# Shaping a nanobody against NADH-quinone oxidoreductase subunit C

The starting design is a 121-residue nanobody, modelled against NADH-quinone oxidoreductase subunit C from Cytophagales.

Target sequence: MQFEDIVKLLQEKLKPAVNIETDMGATPQAIIVPAAHIAQICQILQENPSMYFDYLACITALDNGFEAGTLEVIYNLYSISYNFQLMIKVSVTRNKPGEPLPSIPTVSHLWQAANWHEREAYELVGIHFTGHPDLRRILLPVDWEGHPLRTDYVEPASYHGISTYE

Starting nanobody: QVQLVESGGGLVQAGDSLRLSCAASGLTSSDYYMGWFRQAPGREREFVASIIVDFGFIYGTDSVKGRFAISRDNAKNTMYLQMNSLKPEDTAVYYCAAADLYGYPGSDLYWGQGTQVTVSS

Modelled complex:
Amino acid sequence: MQFEDIVKLLQEKLKPAVNIETDMGATPQAIIVPAAHIAQICQILQENPSMYFDYLACITALDNGFEAGTLEVIYNLYSISYNFQLMIKVSVTRNKPGEPLPSIPTVSHLWQAANWHEREAYELVGIHFTGHPDLRRILLPVDWEGHPLRTDYVEPASYHGISTYE
Amino acid sequence: QVQLVESGGGLVQAGDSLRLSCAASGLTSSDYYMGWFRQAPGREREFVASIIVDFGFIYGTDSVKGRFAISRDNAKNTMYLQMNSLKPEDTAVYYCAAADLYGYPGSDLYWGQGTQVTVSS
């Protein structure tokens, strides 16, 4: 099954208003999906007998900066059974300071690894995963302020009296 | 190191049942893919069925749907393939495969040596 076949099958399973775009410059080739539909699309990919995306290798979140005004979440999927790869990209609008974090539906019910990866993305970039069973920090202390991988993040000069420089 | 040992193959008649076993050793992670693949003479290896060990999701190709069932005994680290209503086209060498999901790079399956299943008409 080729990348184009995957895209065609998804479009057939989804309502016509759900727009799936492609990023042919990505390695592996990627689809760009609306945040509201990520869980539905992932469920189709995982459950379809011709695809069986049975492995989530990682979820990567990044801040595209003030000019783009978006945060991005990247899902790297494999079908071990069929030896397929797929990248999924989701963009959300960056929140302004003081506004609630942008939200994306969880996929933690589809792959066990998503539980930990979504917590990491929440902590480091500041994306809320709606429906996640235990969305809390895992890398930094629970009282740490901010999301270190945001482009506007300013590292505190100290933490509990210990210098954070060097 | 991971070792996979298949057993339970043999010669049967069409319509019979057979149960394959795959005993795994050397698995240190709790999150594994385990699967059955088969290769008929002159054919490429094809996927049959798999299970994600800790999450419990089960997958199976359409050609065996309703006839084959995969299961696992967690205490023994053993995966089973129950094959019912066997057909001559099910004749193949059946391979057990596994992958450690913590570091899977897309091509690092551990493979058993295979067990022959022959279904006579």

Residues are numbered sequentially along each chain, not by an antibody scheme. Both chains have a position 54 and 55, so watch which is meant.

The nanobody's Y33, framework F47 and CDR3 gather around the target's I80–Y82 loop. In CDR2, F55 and F57 lie against the target's L110, while Y59 reaches target Q46, Y52 and D54.

All structures here are computed, and every change in binding is a model's estimate of the interface, not a measurement. Each mutant is built on the best design so far, the template, and compared with it.

## 1. What does Y33W + I52T do?

Binder Y33 rests on target D54 and I80 and hydrogen-bonds to S81, while binder I52 only grazes target D54. The mutant is expected to be a stronger binder and becomes the template. W33 hydrogen-bonds to target D54 and covers I80 and S81, whereas T52 adds little contact. Tryptophan probably suits this spot by pairing a broad ring with a donor for the carboxylate.

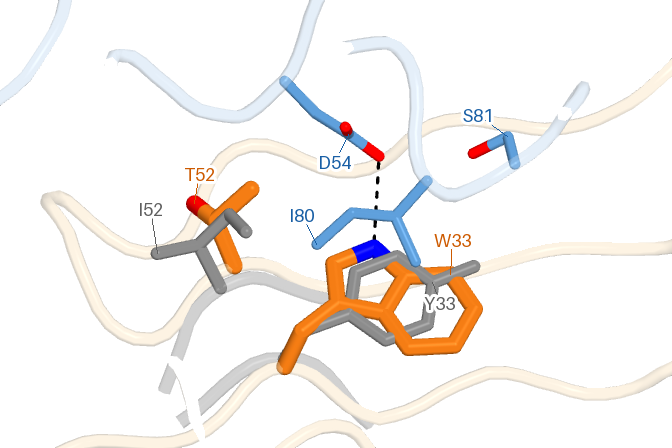
Y33W + I52T beside target D54, I80 and S81, with old side chains gray, new ones orange and target residues blue. Dashes in these pictures mark polar contacts in a single prediction; only those that persist from model to model count as bonds in the text.

## 2. How does F55Y + F57R + P105D fare?

Binder F55 lies along target L110–Q112, F57 against Q46 and L110, and P105 against Y78. Predicted affinity is higher, so all three substitutions carry forward. Binder Y55 hydrogen-bonds to the target's S108 backbone, R57 to the H109 and L110 backbone, and the D105 backbone to Y78. The target loop's exposed backbone seems to reward polar groups that phenylalanine lacks.

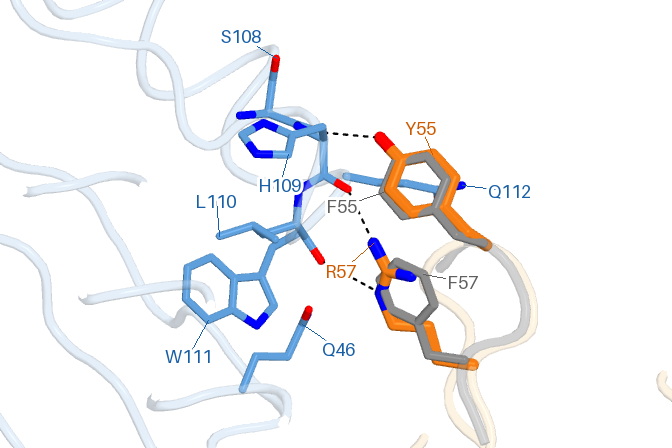
F55Y + F57R near target Q46 and S108–Q112.

## 3. What happens with R57L + G106D?

Binder R57 touches target Q46 and bonds to the H109 and L110 backbone; G106 skims target Y78 and N83. This pair comes out far behind in the prediction. Neither new side chain makes much contact, and binder D105 loses its bond to Y78. Leucine's inability to replace arginine's hydrogen bonds is a likely contributor.

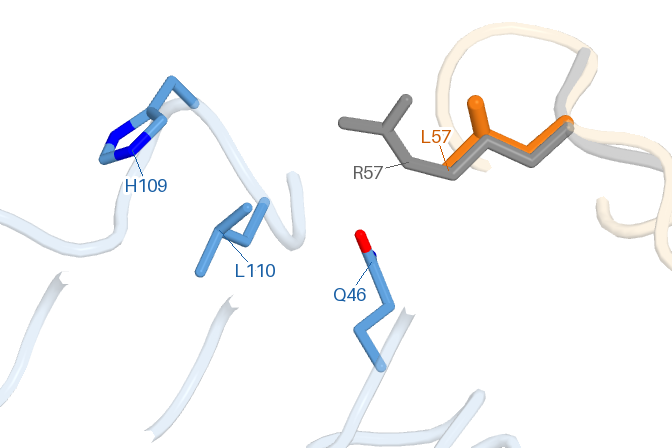
R57L near target Q46, H109 and L110.

## 4. What about S50R + L101I?

Binder S50 sits at the fringe of target D54 and S81, and L101 meets target Y55 through both side chain and backbone. The pair is expected to reduce affinity sharply, and the template stays. R50 forms a salt bridge with target D54 and I101 keeps leucine's contacts, so the contacts don't explain the drop.

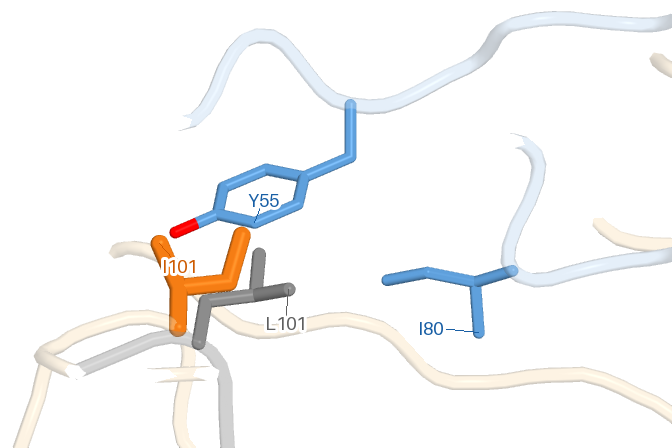
L101I beside target Y55 and I80.

## 5. Where does W33I + R57L + D105P lead?

Binder W33 bonds to target D54, R57 to the H109 and L110 backbone, and D105 to Y78. The mutant is expected to be a much weaker binder, and the model cannot place it reliably. None of the replacements can donate a hydrogen bond, which may be the problem, though no single one can be blamed.

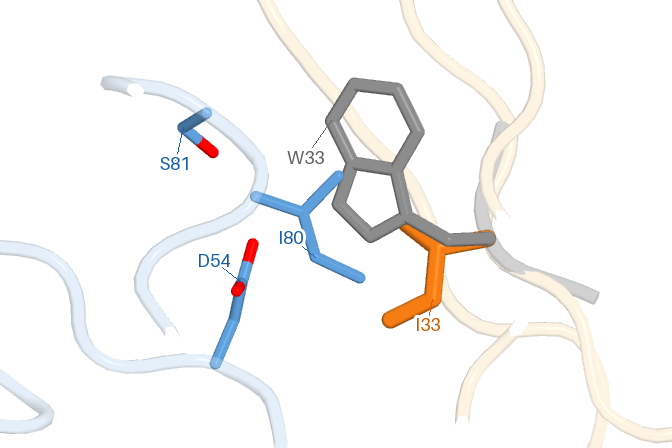
W33I overlaid on the template's pose, near target D54, I80 and S81.

## 6. What is the effect of R57F + D105G?

Binder R57 holds the target's H109 and L110 backbone, and the D105 backbone bonds to target Y78. Predicted affinity is lower, so neither substitution is kept. F57 lies against Q46 and L110 without hydrogen bonds, and G105 hardly reaches Y78. Packing alone apparently does not make up for the lost polar links.

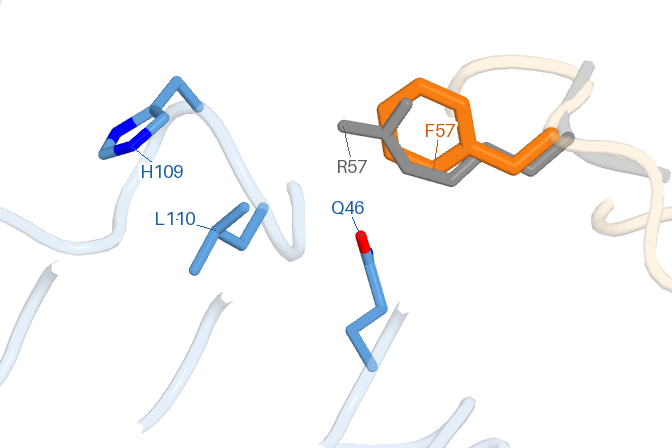
R57F near target Q46, H109 and L110.

## 7. How does S50Y + Y104W compare?

Binder S50 brushes target D54 and S81, while Y104 nestles against target Y55, Y78 and I80. These substitutions are predicted to destabilize the complex severely. Y50 reaches target D54, but binder Y59 loses that contact and Q46, and W104 loses target Y55. The larger rings may crowd their neighbors.

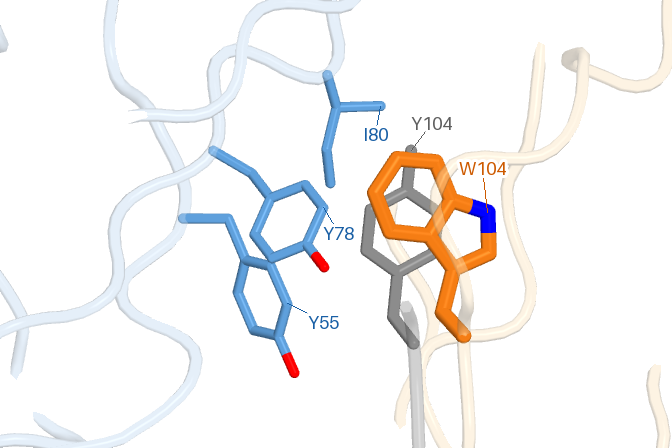
Y104W beside target Y55, Y78 and I80.

## 8. What comes of Y59G + D105Y + G106V?

Binder Y59 spans target Q46, Y52 and D54, D105 bonds to Y78, and G106 lies just off Y78 and N83. The mutant comes out behind in the prediction. V106 gains target Y55, Y78 and I80, but G59 offers only a backbone bond to Y52, and Y105 finds no lasting partner. The new packing probably fails to offset those losses.

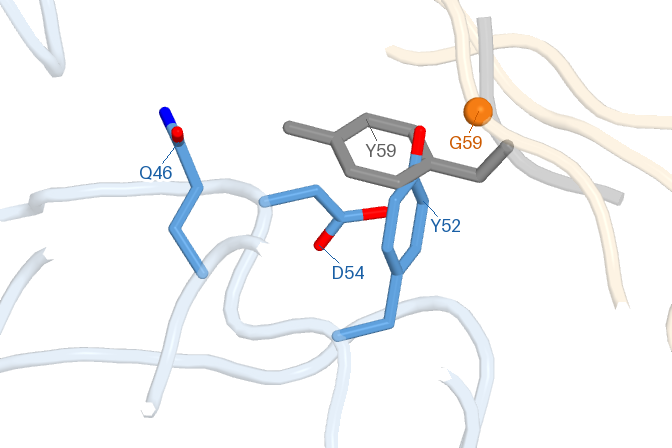
Y59G near target Q46, Y52 and D54.

## 9. What does D54I + Y104F change?

Binder D54 touches target W111 and bonds to the Q112 backbone; Y104 sits against target Y55, Y78 and I80. The result is expected to be a weaker binder. F104 keeps all three partners, while I54 merely leans on Q112. The lost hydrogen bond is a plausible cause, though tyrosine's missing hydroxyl could also matter.

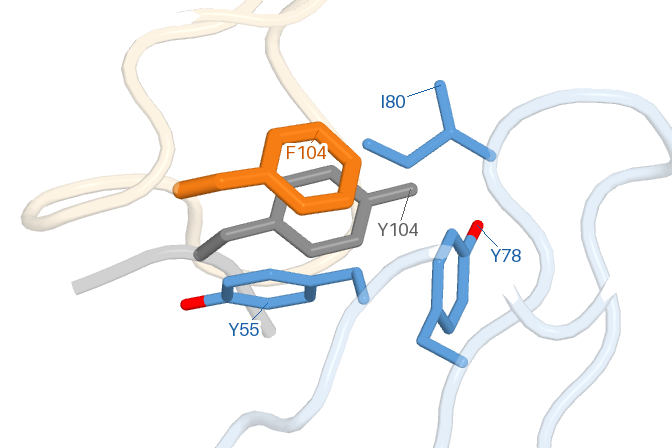
Y104F beside target Y55, Y78 and I80.

## 10. How does W33H + L101V + Y104M turn out?

Binder W33 covers target I80 and S81 and bonds to target D54, while L101 and Y104 both meet target Y55. Predicted affinity falls, leaving the template unchanged. H33 bonds to the target's D54 backbone but gives up the packing, V101 loses its backbone bond, and M104 scarcely makes contact. Smaller side chains seem to leave this surface undercovered.

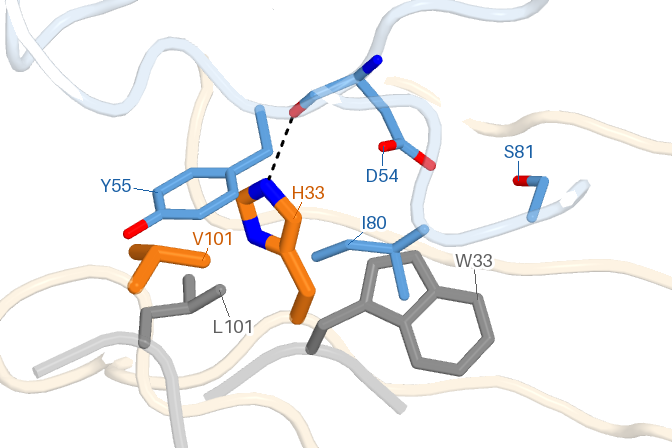
W33H + L101V near target D54, Y55, I80 and S81.

## 11. And S50I + Y59H?

Binder S50 lies close to target D54 and S81, and Y59 rests across target Q46, Y52 and D54. This pair is expected to reduce affinity greatly, and no dependable pose emerges. With no contacts to read, the cause is uncertain, but every mutant so far that enlarges position 50 has fallen far behind.

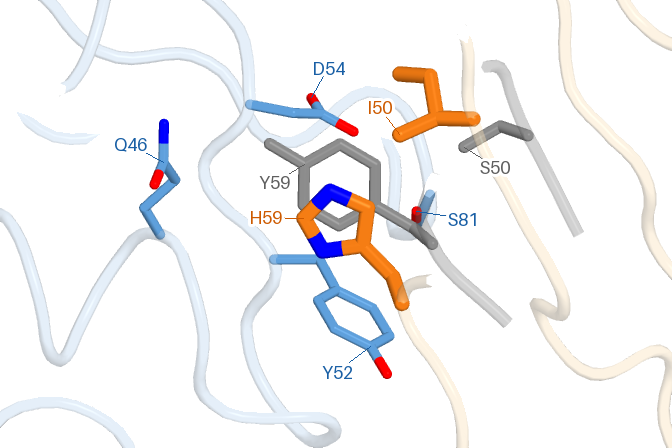
S50I + Y59H near target Q46, Y52, D54 and S81.

## 12. What follows from R57Q + D105N + L109R?

Binder R57 bonds to the target's H109 and L110 backbone, D105 bonds to Y78, and L109 grazes I80. The mutant lands far behind in the prediction, in a different pose. Q57 now meets target H128, N105 bonds to T93, and R109 pairs with E99. The relocation suggests that the original fit has been undermined.

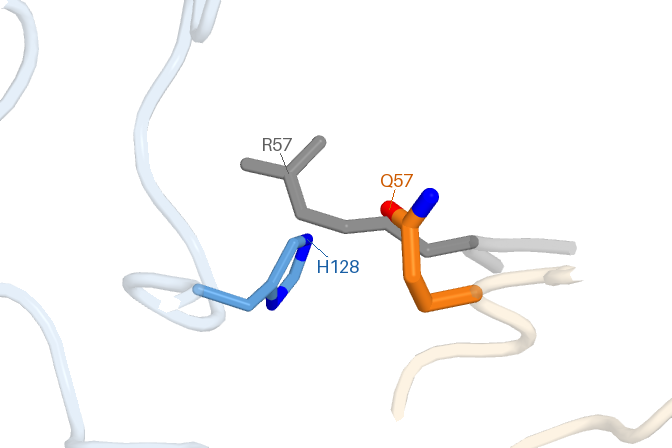
R57Q near target H128, with the template overlaid on the mutant's pose.

## 13. What does D54N + Y55V + L101F bring?

Binder D54 and Y55 bond to the target's Q112 and S108 backbone, respectively, and L101 contacts target Y55. Predicted affinity is much lower. F101 adds contact with I80, but N54 and V55 only skim Q112. Losing CDR2's hold on the target loop probably outweighs anything the new ring provides.

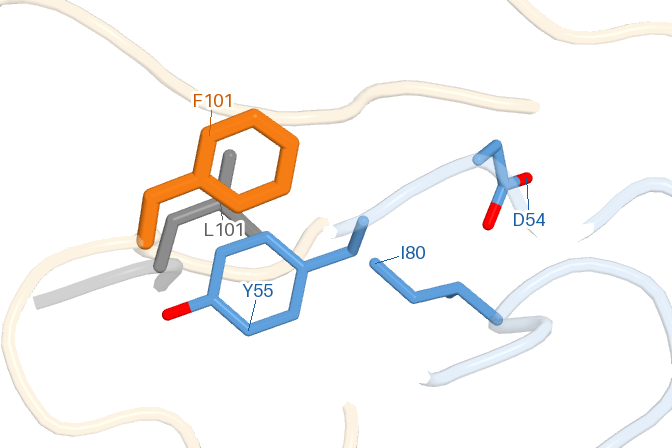
L101F beside target D54, Y55 and I80.

## 14. How does D54Q + Y55I do?

Binder D54 touches target W111 and binder Y55 touches H109, each also bonding to nearby target backbone. The pair is predicted to destabilize the complex and is set aside. Q54 lies against Q112 and I55 against W111 and Q112, but both hydrogen bonds disappear. This loop appears to want precisely placed polar groups as well as contact.

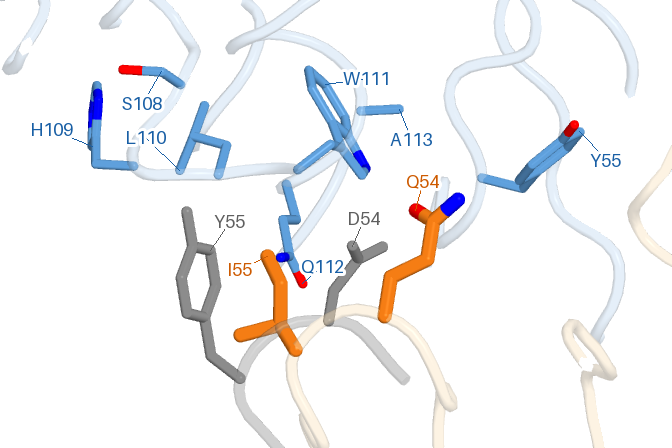
D54Q + Y55I along target S108–A113.

## 15. What results from T52I + V53T + L101Y?

Binder T52 and V53 lightly brush target D54 and Q112, respectively, and L101 contacts target Y55. The combination is expected to enhance affinity and becomes the template. The restored I52 presses on target D54, while T53 stays peripheral. Y101 covers target Y55 and I80 and bonds to the target's D54 backbone. Its hydroxyl may offer what phenylalanine could not, although no mutant isolates it.

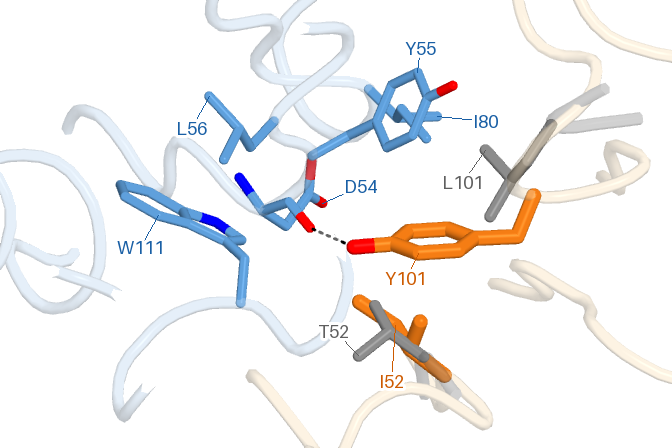
T52I + L101Y near target D54, Y55, L56, I80 and W111.

## 16. What happens with Y55S + R57E + Y104L?

Binder Y55 bonds to the target's S108 backbone and lines H109–Q112. R57 now bonds to the target's D54 backbone, and Y104 meets target Y55, Y78 and I80. The mutant is expected to be a far weaker binder, with no trustworthy pose. Removing two rings and placing a negative charge near target D54 could each contribute.

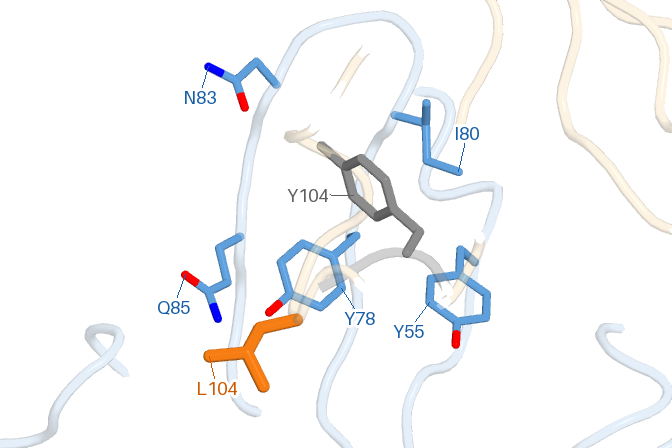
Y104L overlaid on the template's pose, near target Y55, Y78 and I80.

## 17. How does Y101Q + G103I + L109D fare?

Binder Y101 touches target D54, Y55 and I80, G103 grazes target Y55, and L109 rests on I80. Predicted affinity drops steeply, and the model finds no convincing placement. Surrounding the hydrophobic I80 with polar side chains may be costly, as may losing glycine's flexibility.

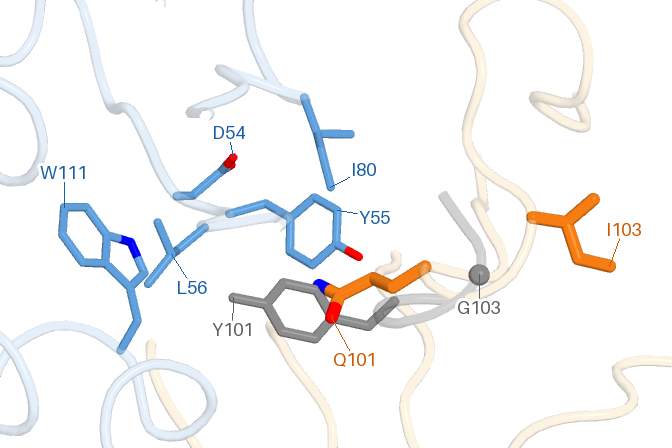
Y101Q + G103I overlaid on the template's pose, near target D54, Y55 and I80.

## What this target wants

The best design is mutant 15, which carries Y33W + V53T + F55Y + F57R + L101Y + P105D relative to the start. Its predicted binding is far stronger than the starting design's, and its interface is modelled with confidence.

Final nanobody: QVQLVESGGGLVQAGDSLRLSCAASGLTSSDYWMGWFRQAPGREREFVASIITDYGRIYGTDSVKGRFAISRDNAKNTMYLQMNSLKPEDTAVYYCAAADYYGYDGSDLYWGQGTQVTVSS

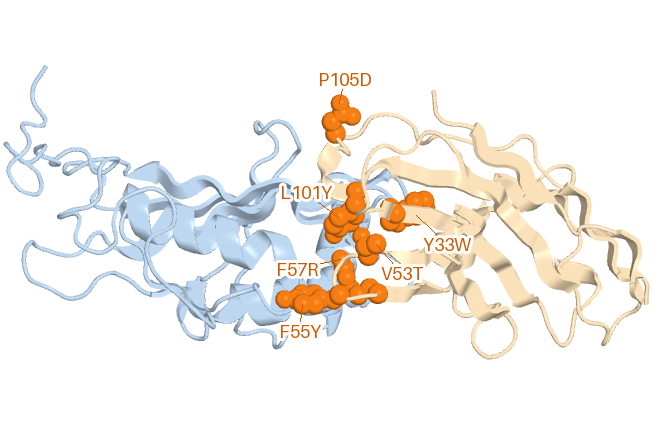
The final complex, with the target pale blue, the binder pale orange and side chains that differ from the start as orange spheres.

The predictions favor aromatic side chains that also carry polar groups. Around target D54, Y55, Y78 and I80, that means binder W33, Y101 and Y104, with L109 supplying hydrophobic contact. Binder F47 and Y59 cover target Y52, and the backbone of binder D105 bonds to Y78.

In CDR2, the predictions favor hydrogen bonds to target backbone: binder D54 to Q112, binder Y55 to S108, and R57 to either the H109–L110 stretch or target D54.

They disfavor enlarging binder S50, shrinking the interface rings, and trading those CDR2 hydrogen bonds for packing alone. Because every mutant combines substitutions, these preferences are inferred from patterns across the series.